# Fitting a helical minibinder to a YdbL family protein

This site on a YdbL family protein from Algihabitans poses a mixed chemical problem. Hydrophobic side chains lie on its helices among arginines, glutamates and glutamines, so a binder must cover a greasy patch while accommodating its polar neighbours.

Target sequence: MPMTRRIFLRRSAGTAATLTVGFLVGGTLLAGGPGAALAQSAEDLKRRGLAGENLNGFLVARDSSVNARVNAINAERSEVYRQRAAQQGVDAATIGQIYAREIIEASPAGTWYQSSGGQWVQK

Starting minibinder, 68 residues: QENLEEITKIFFERNKDKLKGMSEDEARKFMKEWIKETFGKDGSLSKSERMPILVDMIVQFKKLLEQQ

Modelled complex:
């Protein structure tokens, strides 16, 4: 029984999950692709305290040395939000806000995020 | 591919009246538990793979409430 058949079935189910989501903003679903590298980078930046989440679904740099990486991650996130917004007939900002809640809740203890007032809060 | 859309459509058809009586927080919890039971058992979908499903269903829930 080849591993490829089980992997294929899982990916087919993941693909059927509205398709835009294989990227799992910040996840590792797309191994080896640009999304996977950016997702891994986001996880690393958050773990190191160099970036945190905001309530609109974007990373915010906490250190200027990581601005380029944060910008790249946010460009990908922005594209995901726009694609899902088009599919759902809602604003991309709405998608980002819903994702933000879930991303922050799923983030490990110690992760930084911005409150509604823009203040940094550590989980 | 189309399997997920059909399954979630059935979920909303079956639970429409109950969902309309829920707050957003209640509905989110209900949908999250349903997703975990439906897709999370024995490695079929990881927690990170389930998050986008939840987001899409939250959008659908918000649309359901707008029709009231």
């Amino acid at each position: 029984m080849p591993m490829t058949r089980r992997i294929f079935l899982r990916r087919s189910a993941g693909t059927a999950a509205t398709l835009t989501v294989g990227f799992l903003v910040g996840g590792t679903l797309l191994a080896g692709g640009p999304g996977a590298a950016l997702a891994q980078s986001a996880e690393d930046l958050k773990r190191r305290g160099l970036a945190g989440e905001n309530l609109n679904g974007f990373l915010v740099a906490r250190d200027s040395s990581v601005n380029a990486r944060v910008n790249a991650i946010n460009a990908e996130r922005s594209e995901v939000y726009r694609q899902r917004a088009a599919q759902q007939g809602v604003d991309a900002a709405t998608i980002g806000q819903i994702y933000a809640r879930e991303i922050i809740e799923a983030s490990p203890a110690g992760t930084w995020y911005q409150s509604s007032g823009g203040q940094w809060v550590q989980k | 591919q189309e399997n997920l859309e059909e399954i979630t459509k059935i979920f909303f058809e079956r639970n429409k009246d109950k969902l309309k009586g829920m707050s957003e927080d209640e509905a989110r919890k209900f949908m999250k538990e349903w997703i975990k039971e439906t897709f999370g058992k024995d490695g079929s979908l990881s927690k990170s793979e389930r998050m986008p499903i939840l987001v899409d269903m939250i959008v659908q829930f918000k649309k359901l409430l707008e029709q009231q």

All structures and effects on binding described here are computed predictions, not laboratory measurements.

At the start, binder helix 3 lays M51, V55 and I58 across a patch formed by target I98, Y99, E102 and I103, while its D56 pairs with target R84. Helix 2 forms salt bridges with target R101, E102 and E105. Each round makes script-chosen substitutions in the working design, the best so far, and they are carried forward only if the variant ranks higher.

## Round 1: E49Q and K63F

In helix 3, E49 grazes target L29 and K63 hydrogen-bonds to the backbone of target Q88. The variant ranks lower. Q49 has no steady partner, and F63 rests against target V90. Phenylalanine's ring cannot supply the hydrogen bond, which may explain the loss.

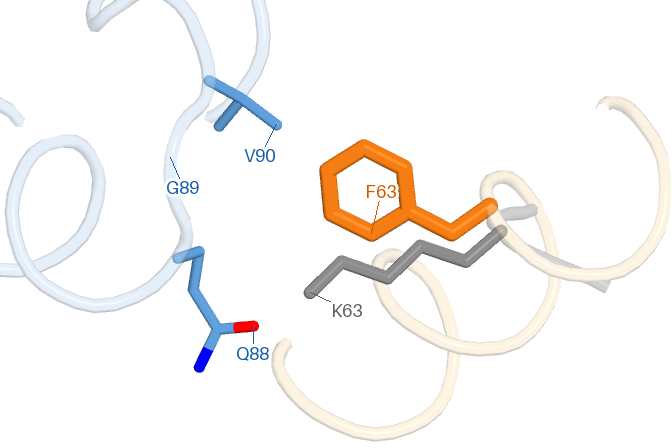
K63F beside target Q88, G89 and V90, with the old side chain gray, the new one orange and target residues blue. These views use one predicted model apiece and draw its polar contacts as dashes; the text goes by what most predictions agree on, which may be fewer bonds.

## Round 2: R14Q and L54A

R14 in helix 1 has no steady contact, while L54 in helix 3 leans on target E102. Predicted binding is improved, and both substitutions are kept. Q14 brushes target R5, F8 and L9, and A54 sits clear. The binder shifts, gaining contacts with target Q87, Q88 and V90. Less bulk, or less positive charge near target R5, may allow better seating.

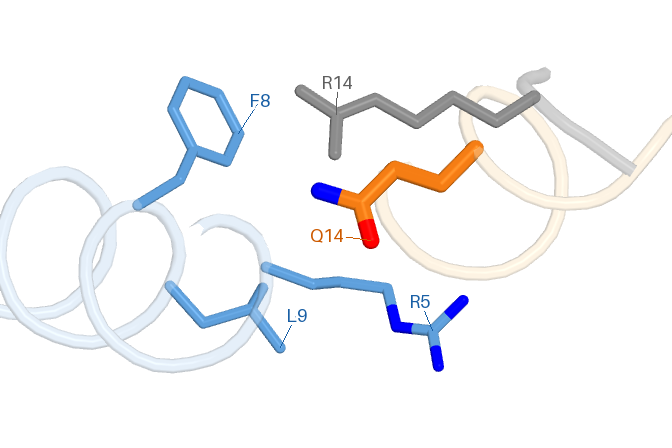
R14Q near target R5, F8 and L9, with the old binder superposed on the new pose.

## Round 3: D25W and K63T

D25 in helix 2 forms a salt bridge with target R101, and K63 meets target Q88 and V90. This pair underperforms in silico. W25 finds no partner and the short T63 only skims target V90, so the lost polar links are the likely cost.

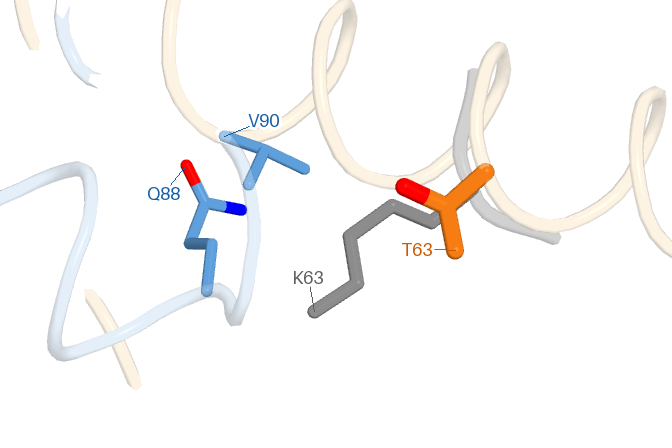
K63T beside target Q88 and V90.

## Round 4: I10Y and V55L

I10 in helix 1 lacks a steady contact, whereas V55 sits on target I98 and Y99. Predicted binding is reduced. Y10 reaches target M1 and R5, L55 trades target I98 for E102, and binder M51 leaves target Y99 and I103. Either larger side chain could be displacing helix 3.

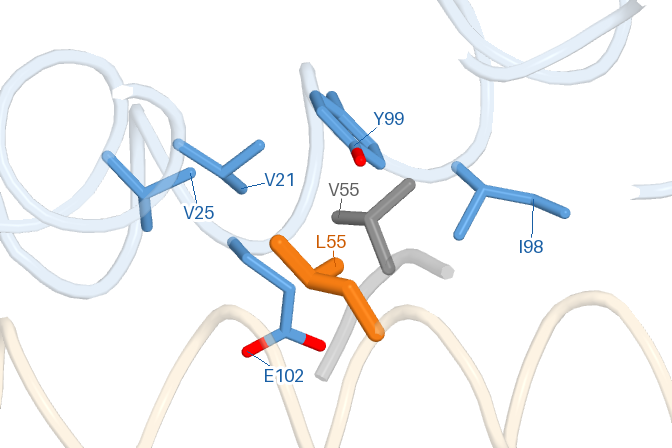
V55L among target V21, V25, I98, Y99 and E102.

## Round 5: E37N and I58V

E37 in helix 2 grazes target R6, and I58 spans target I98 and E102. The result ranks lower. N37 is unengaged, and V58 keeps only target I98, suggesting that valine is too short to cover both.

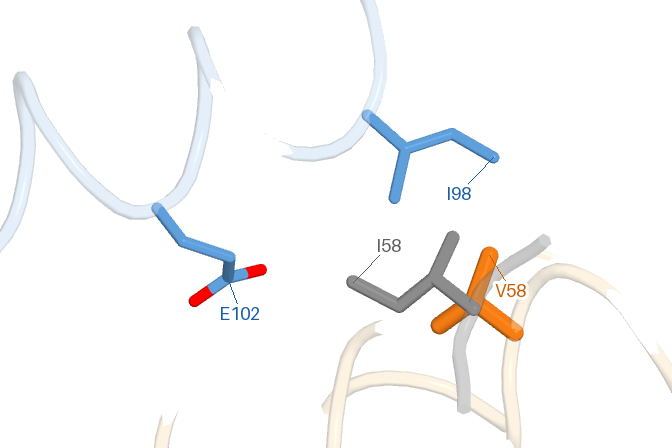
I58V against target I98 and E102.

## Round 6: Q1Y and I58F

The binder's terminal Q1 lies against target Q87, and I58 against target I98 and E102. Predicted binding is sharply reduced. Y1 retains its partner, but F58 holds only target I98, and binder M51 and K62 lose target I103 and I98, respectively. Either ring may be pushing the helix out of position.

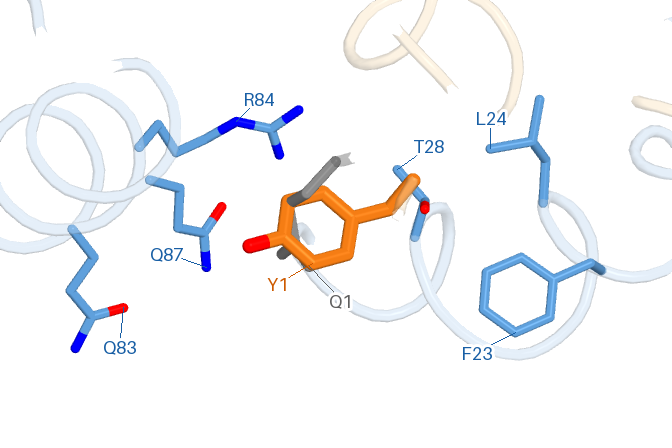
Q1Y near target F23, L24, R84 and Q87.

## Round 7: I10A, D42N and I58F

I10 has no steady partner, loop residue D42 pairs with target R10, and I58 covers target I98 and E102. The variant underperforms in silico. A10 stays free, N42 loses the salt bridge, and F58 keeps both partners, though contacts with target Q87, Q88 and V90 drop away. Lost charge or added bulk could be responsible.

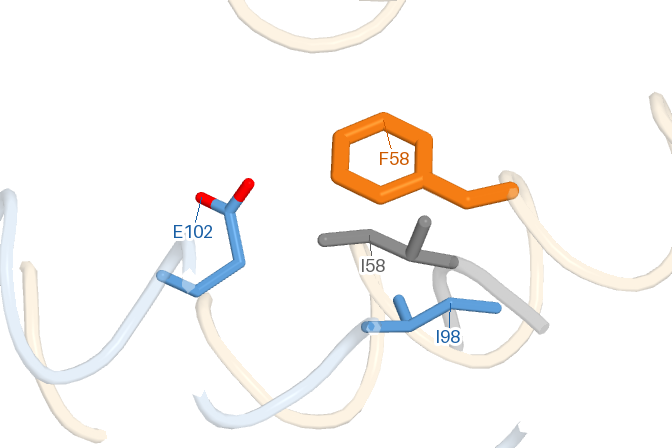
I58F against target I98 and E102.

## Round 8: E5Y, L45D and D56N

E5 in helix 1 brushes target Q87, and loop residue L45 is unengaged. D56 pairs with target R84 and bonds through its backbone to target Q88. This combination ranks far lower. The binder docks differently, with Y5 on target Q88, N56 on target I98 and D45 free. Neutralizing D56 plausibly removes an anchor.

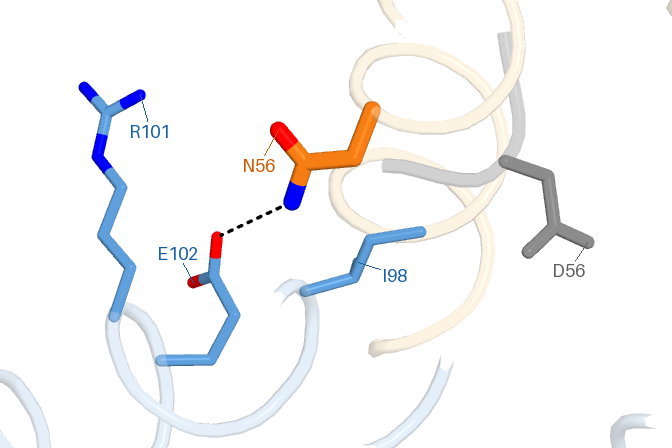
D56N near target I98, R101 and E102, with the old binder superposed on the new pose.

## Round 9: N3D and K32R

N3 in helix 1 skims target L19, while K32 in helix 2 bridges target E102 and E105. Predicted binding is greatly reduced. D3 pairs with target R11, and R32 keeps the bridge to target E102, but neither it nor binder R28 now bridges target E105. The new ion pair may pull the binder askew.

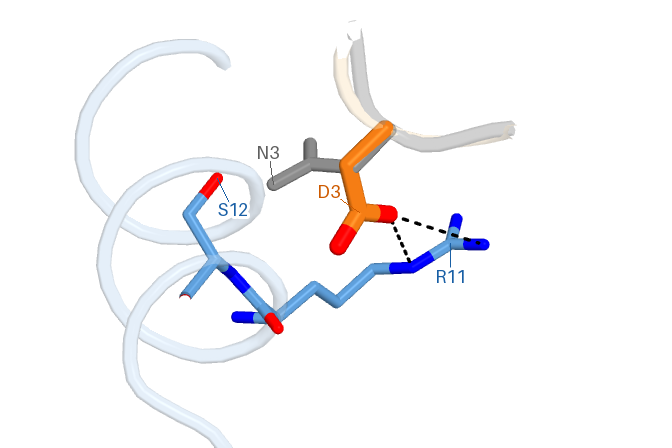
N3D near target R11 and S12, with the old binder superposed on the new pose.

## Round 10: L4Y and V59Q

L4 in helix 1 touches target R84, and V59 in helix 3 nestles among target Q88, V90 and I98. The pair ranks lower. Both replacements keep those partners, yet nearby contacts disappear. A polar amide may suit this partly hydrophobic spot poorly.

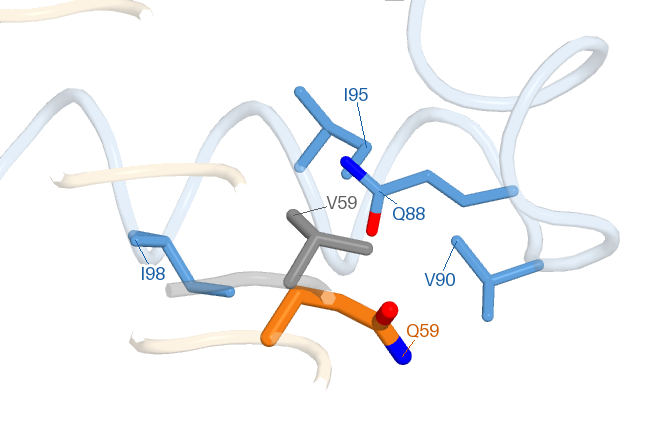
V59Q among target Q88, V90, I95 and I98.

## Round 11: V55F and K62M

Both helix 3 residues rest on target I98, and V55 also meets target Y99. The variant underperforms badly in silico. No reliable pose emerges, so crowding by phenylalanine is only a guess.

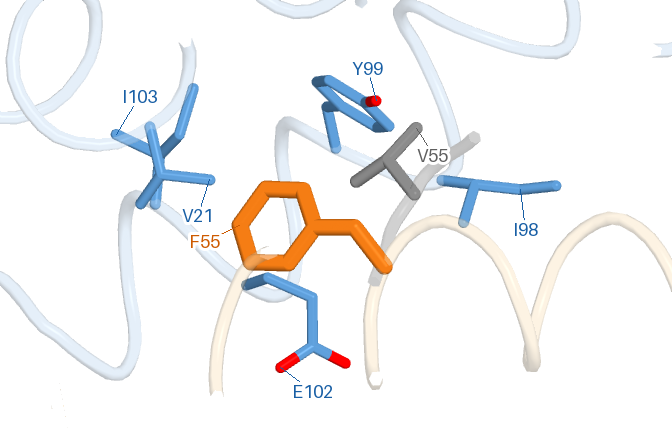
V55F with target V21, I98, Y99, E102 and I103.

## Round 12: K32H, K41L and E49N

K32 bridges target E102 and E105, loop residue K41 lies near the like-charged target R6, and E49 grazes target L30. The trio ranks far lower. The binder cannot be placed with confidence, although a mostly neutral histidine would be expected to weaken those bridges.

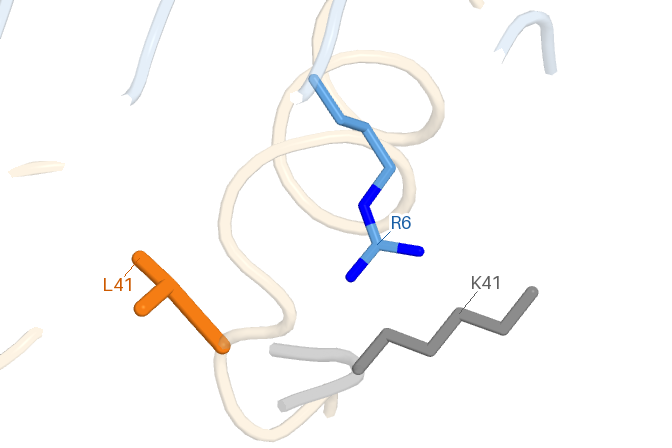
K41L near target R6, with the variant superposed on the earlier design's pose.

## Round 13: Q14S, D56N and V59M

Q14 brushes target R5, F8 and L9, D56 engages target R84 and Q88, and V59 meets target Q88, V90 and I98. Predicted binding is reduced. S14 is free, N56 hydrogen-bonds to target Q88, and M59 adds target I95. The extra packing apparently cannot repay the lost salt bridge to target R84.

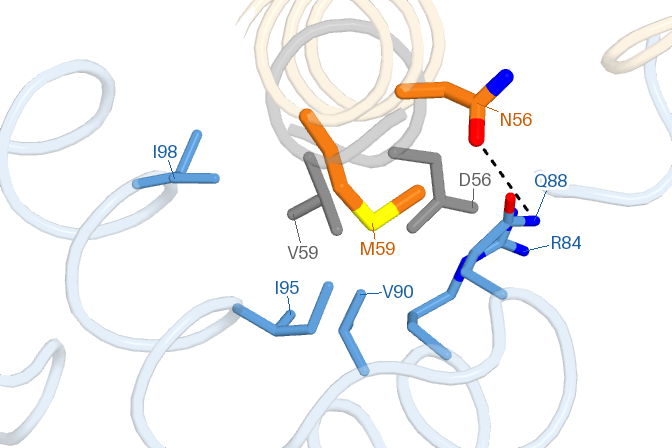
V59M and D56N among target R84, Q88, V90, I95 and I98.

## Round 14: Q1E and E37D

Q1 rests on target Q87, and E37 just reaches target R6. Predicted binding is essentially unchanged. E1 loosens its contact and D37 has none, suggesting that these peripheral interactions matter little. Neither substitution is kept.

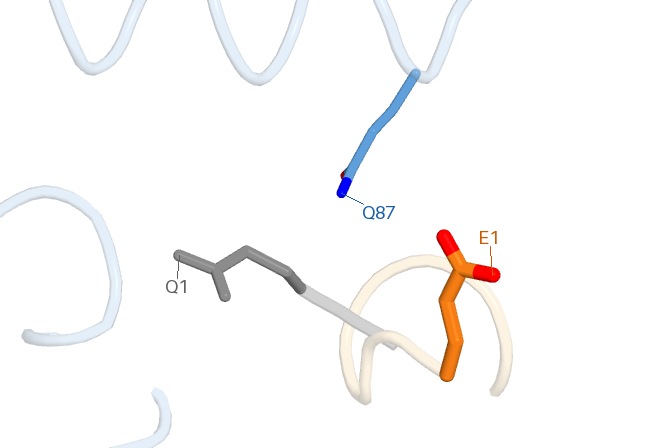
Q1E near target Q87, with the old binder superposed on the new pose.

## Round 15: Q1L and M51H

Q1 touches target Q87, while M51 lies across target Y99, E102 and I103. This variant ranks far lower. There is no dependable pose to interpret, but polar histidine probably suits that largely hydrophobic surface poorly.

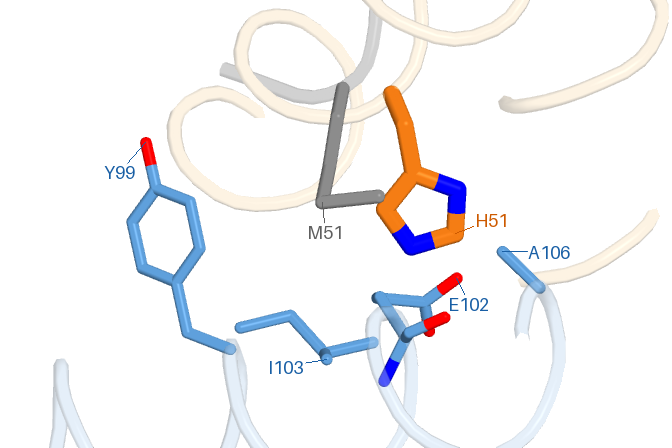
M51H near target Y99, E102, I103 and A106, with the variant superposed on the earlier design's pose.

## Round 16: K32R, S48M and K62R

K32 bridges target E102 and E105, and in helix 3, S48 skims target L30 and K62 leans on target I98. The variant outperforms the working design in silico and replaces it. R32 bridges target E102 and lies against E105, R62 keeps target I98, and M48 has no steady contact.

The gain may come from the shifted helix 2, where E24 now pairs with target R101 and R28 hydrogen-bonds to the backbone of target I98. K32R also appeared in round 9, so its companions seem to matter.

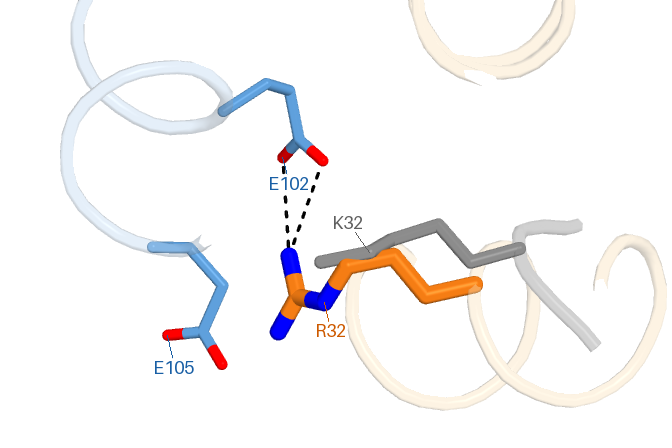
K32R beside target E102 and E105.

## Round 17: D42E and M51I

Loop residue D42 now has no steady partner, and M51 covers target Y99, E102 and I103. The pair ranks higher and is carried forward. E42 remains free, while I51 keeps those partners and adds target A106. Binder M48 also reaches target A106, and E49 meets target V21. A snugger fit by the branched isoleucine is plausible, though it is not tested alone.

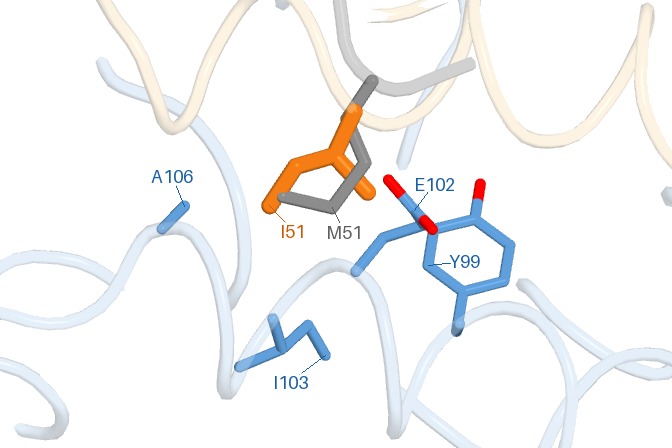
M51I against target Y99, E102, I103 and A106.

## Round 18: N3Y, R32A and K63H

N3 grazes target A16, R32 engages target E102 and E105, and K63 bonds to the backbone of target Q88. Predicted binding is reduced. None of the replacements makes a steady contact, so the lost salt bridge and hydrogen bond are the likely cause.

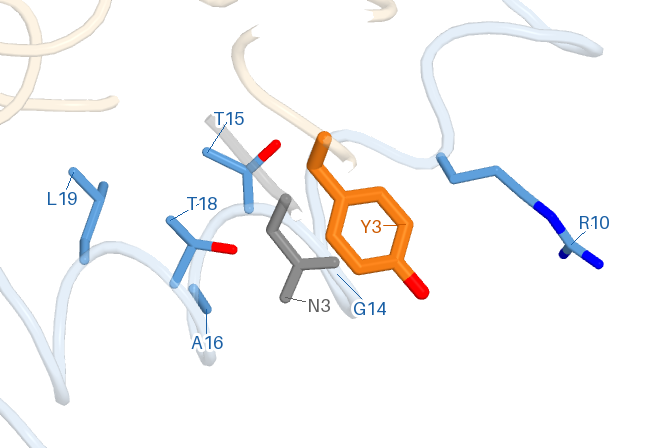
N3Y near target R10, T15, A16 and L19.

## What this target asks of a binder

The best design comes from round 17 and ranks far higher than the start. It carries R14Q, K32R, D42E, S48M, M51I, L54A and K62R.

Final sequence: QENLEEITKIFFEQNKDKLKGMSEDEARKFMREWIKETFGKEGSLSKMERIPIAVDMIVQFRKLLEQQ

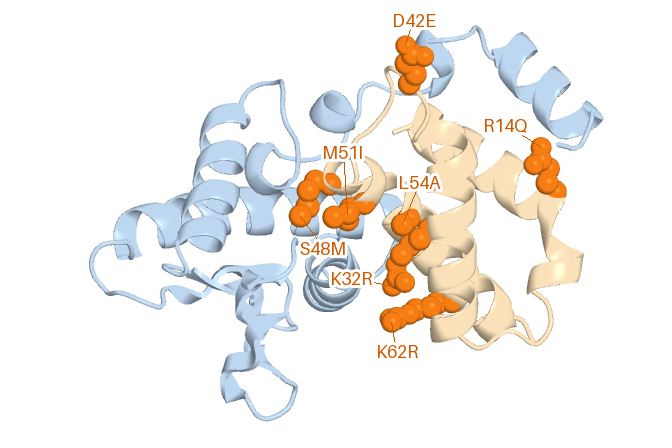
The final complex, with the target pale blue, the binder pale orange and side chains that differ from the start as orange spheres.

Because substitutions always come in groups, preferences at single positions are inferences. The predictions favor medium-sized aliphatic side chains along binder helix 3: I51 against target Y99, I103 and A106, V55 and I58 over target I98, and V59 beside target Q88. Alanine suffices at binder position 54.

Around that core, they favor complementary polar groups: an acidic D56 for target R84, a long hydrogen-bond donor, K63, for the backbone of target Q88, acidic E24 and D25 for target R101, and basic R28 and R32 for target E102.

They disfavor variants that enlarge binder position 55, shorten position 58 or make it aromatic, put polar groups at 51 or 59, or remove the charges at 25, 32, 56 or 63.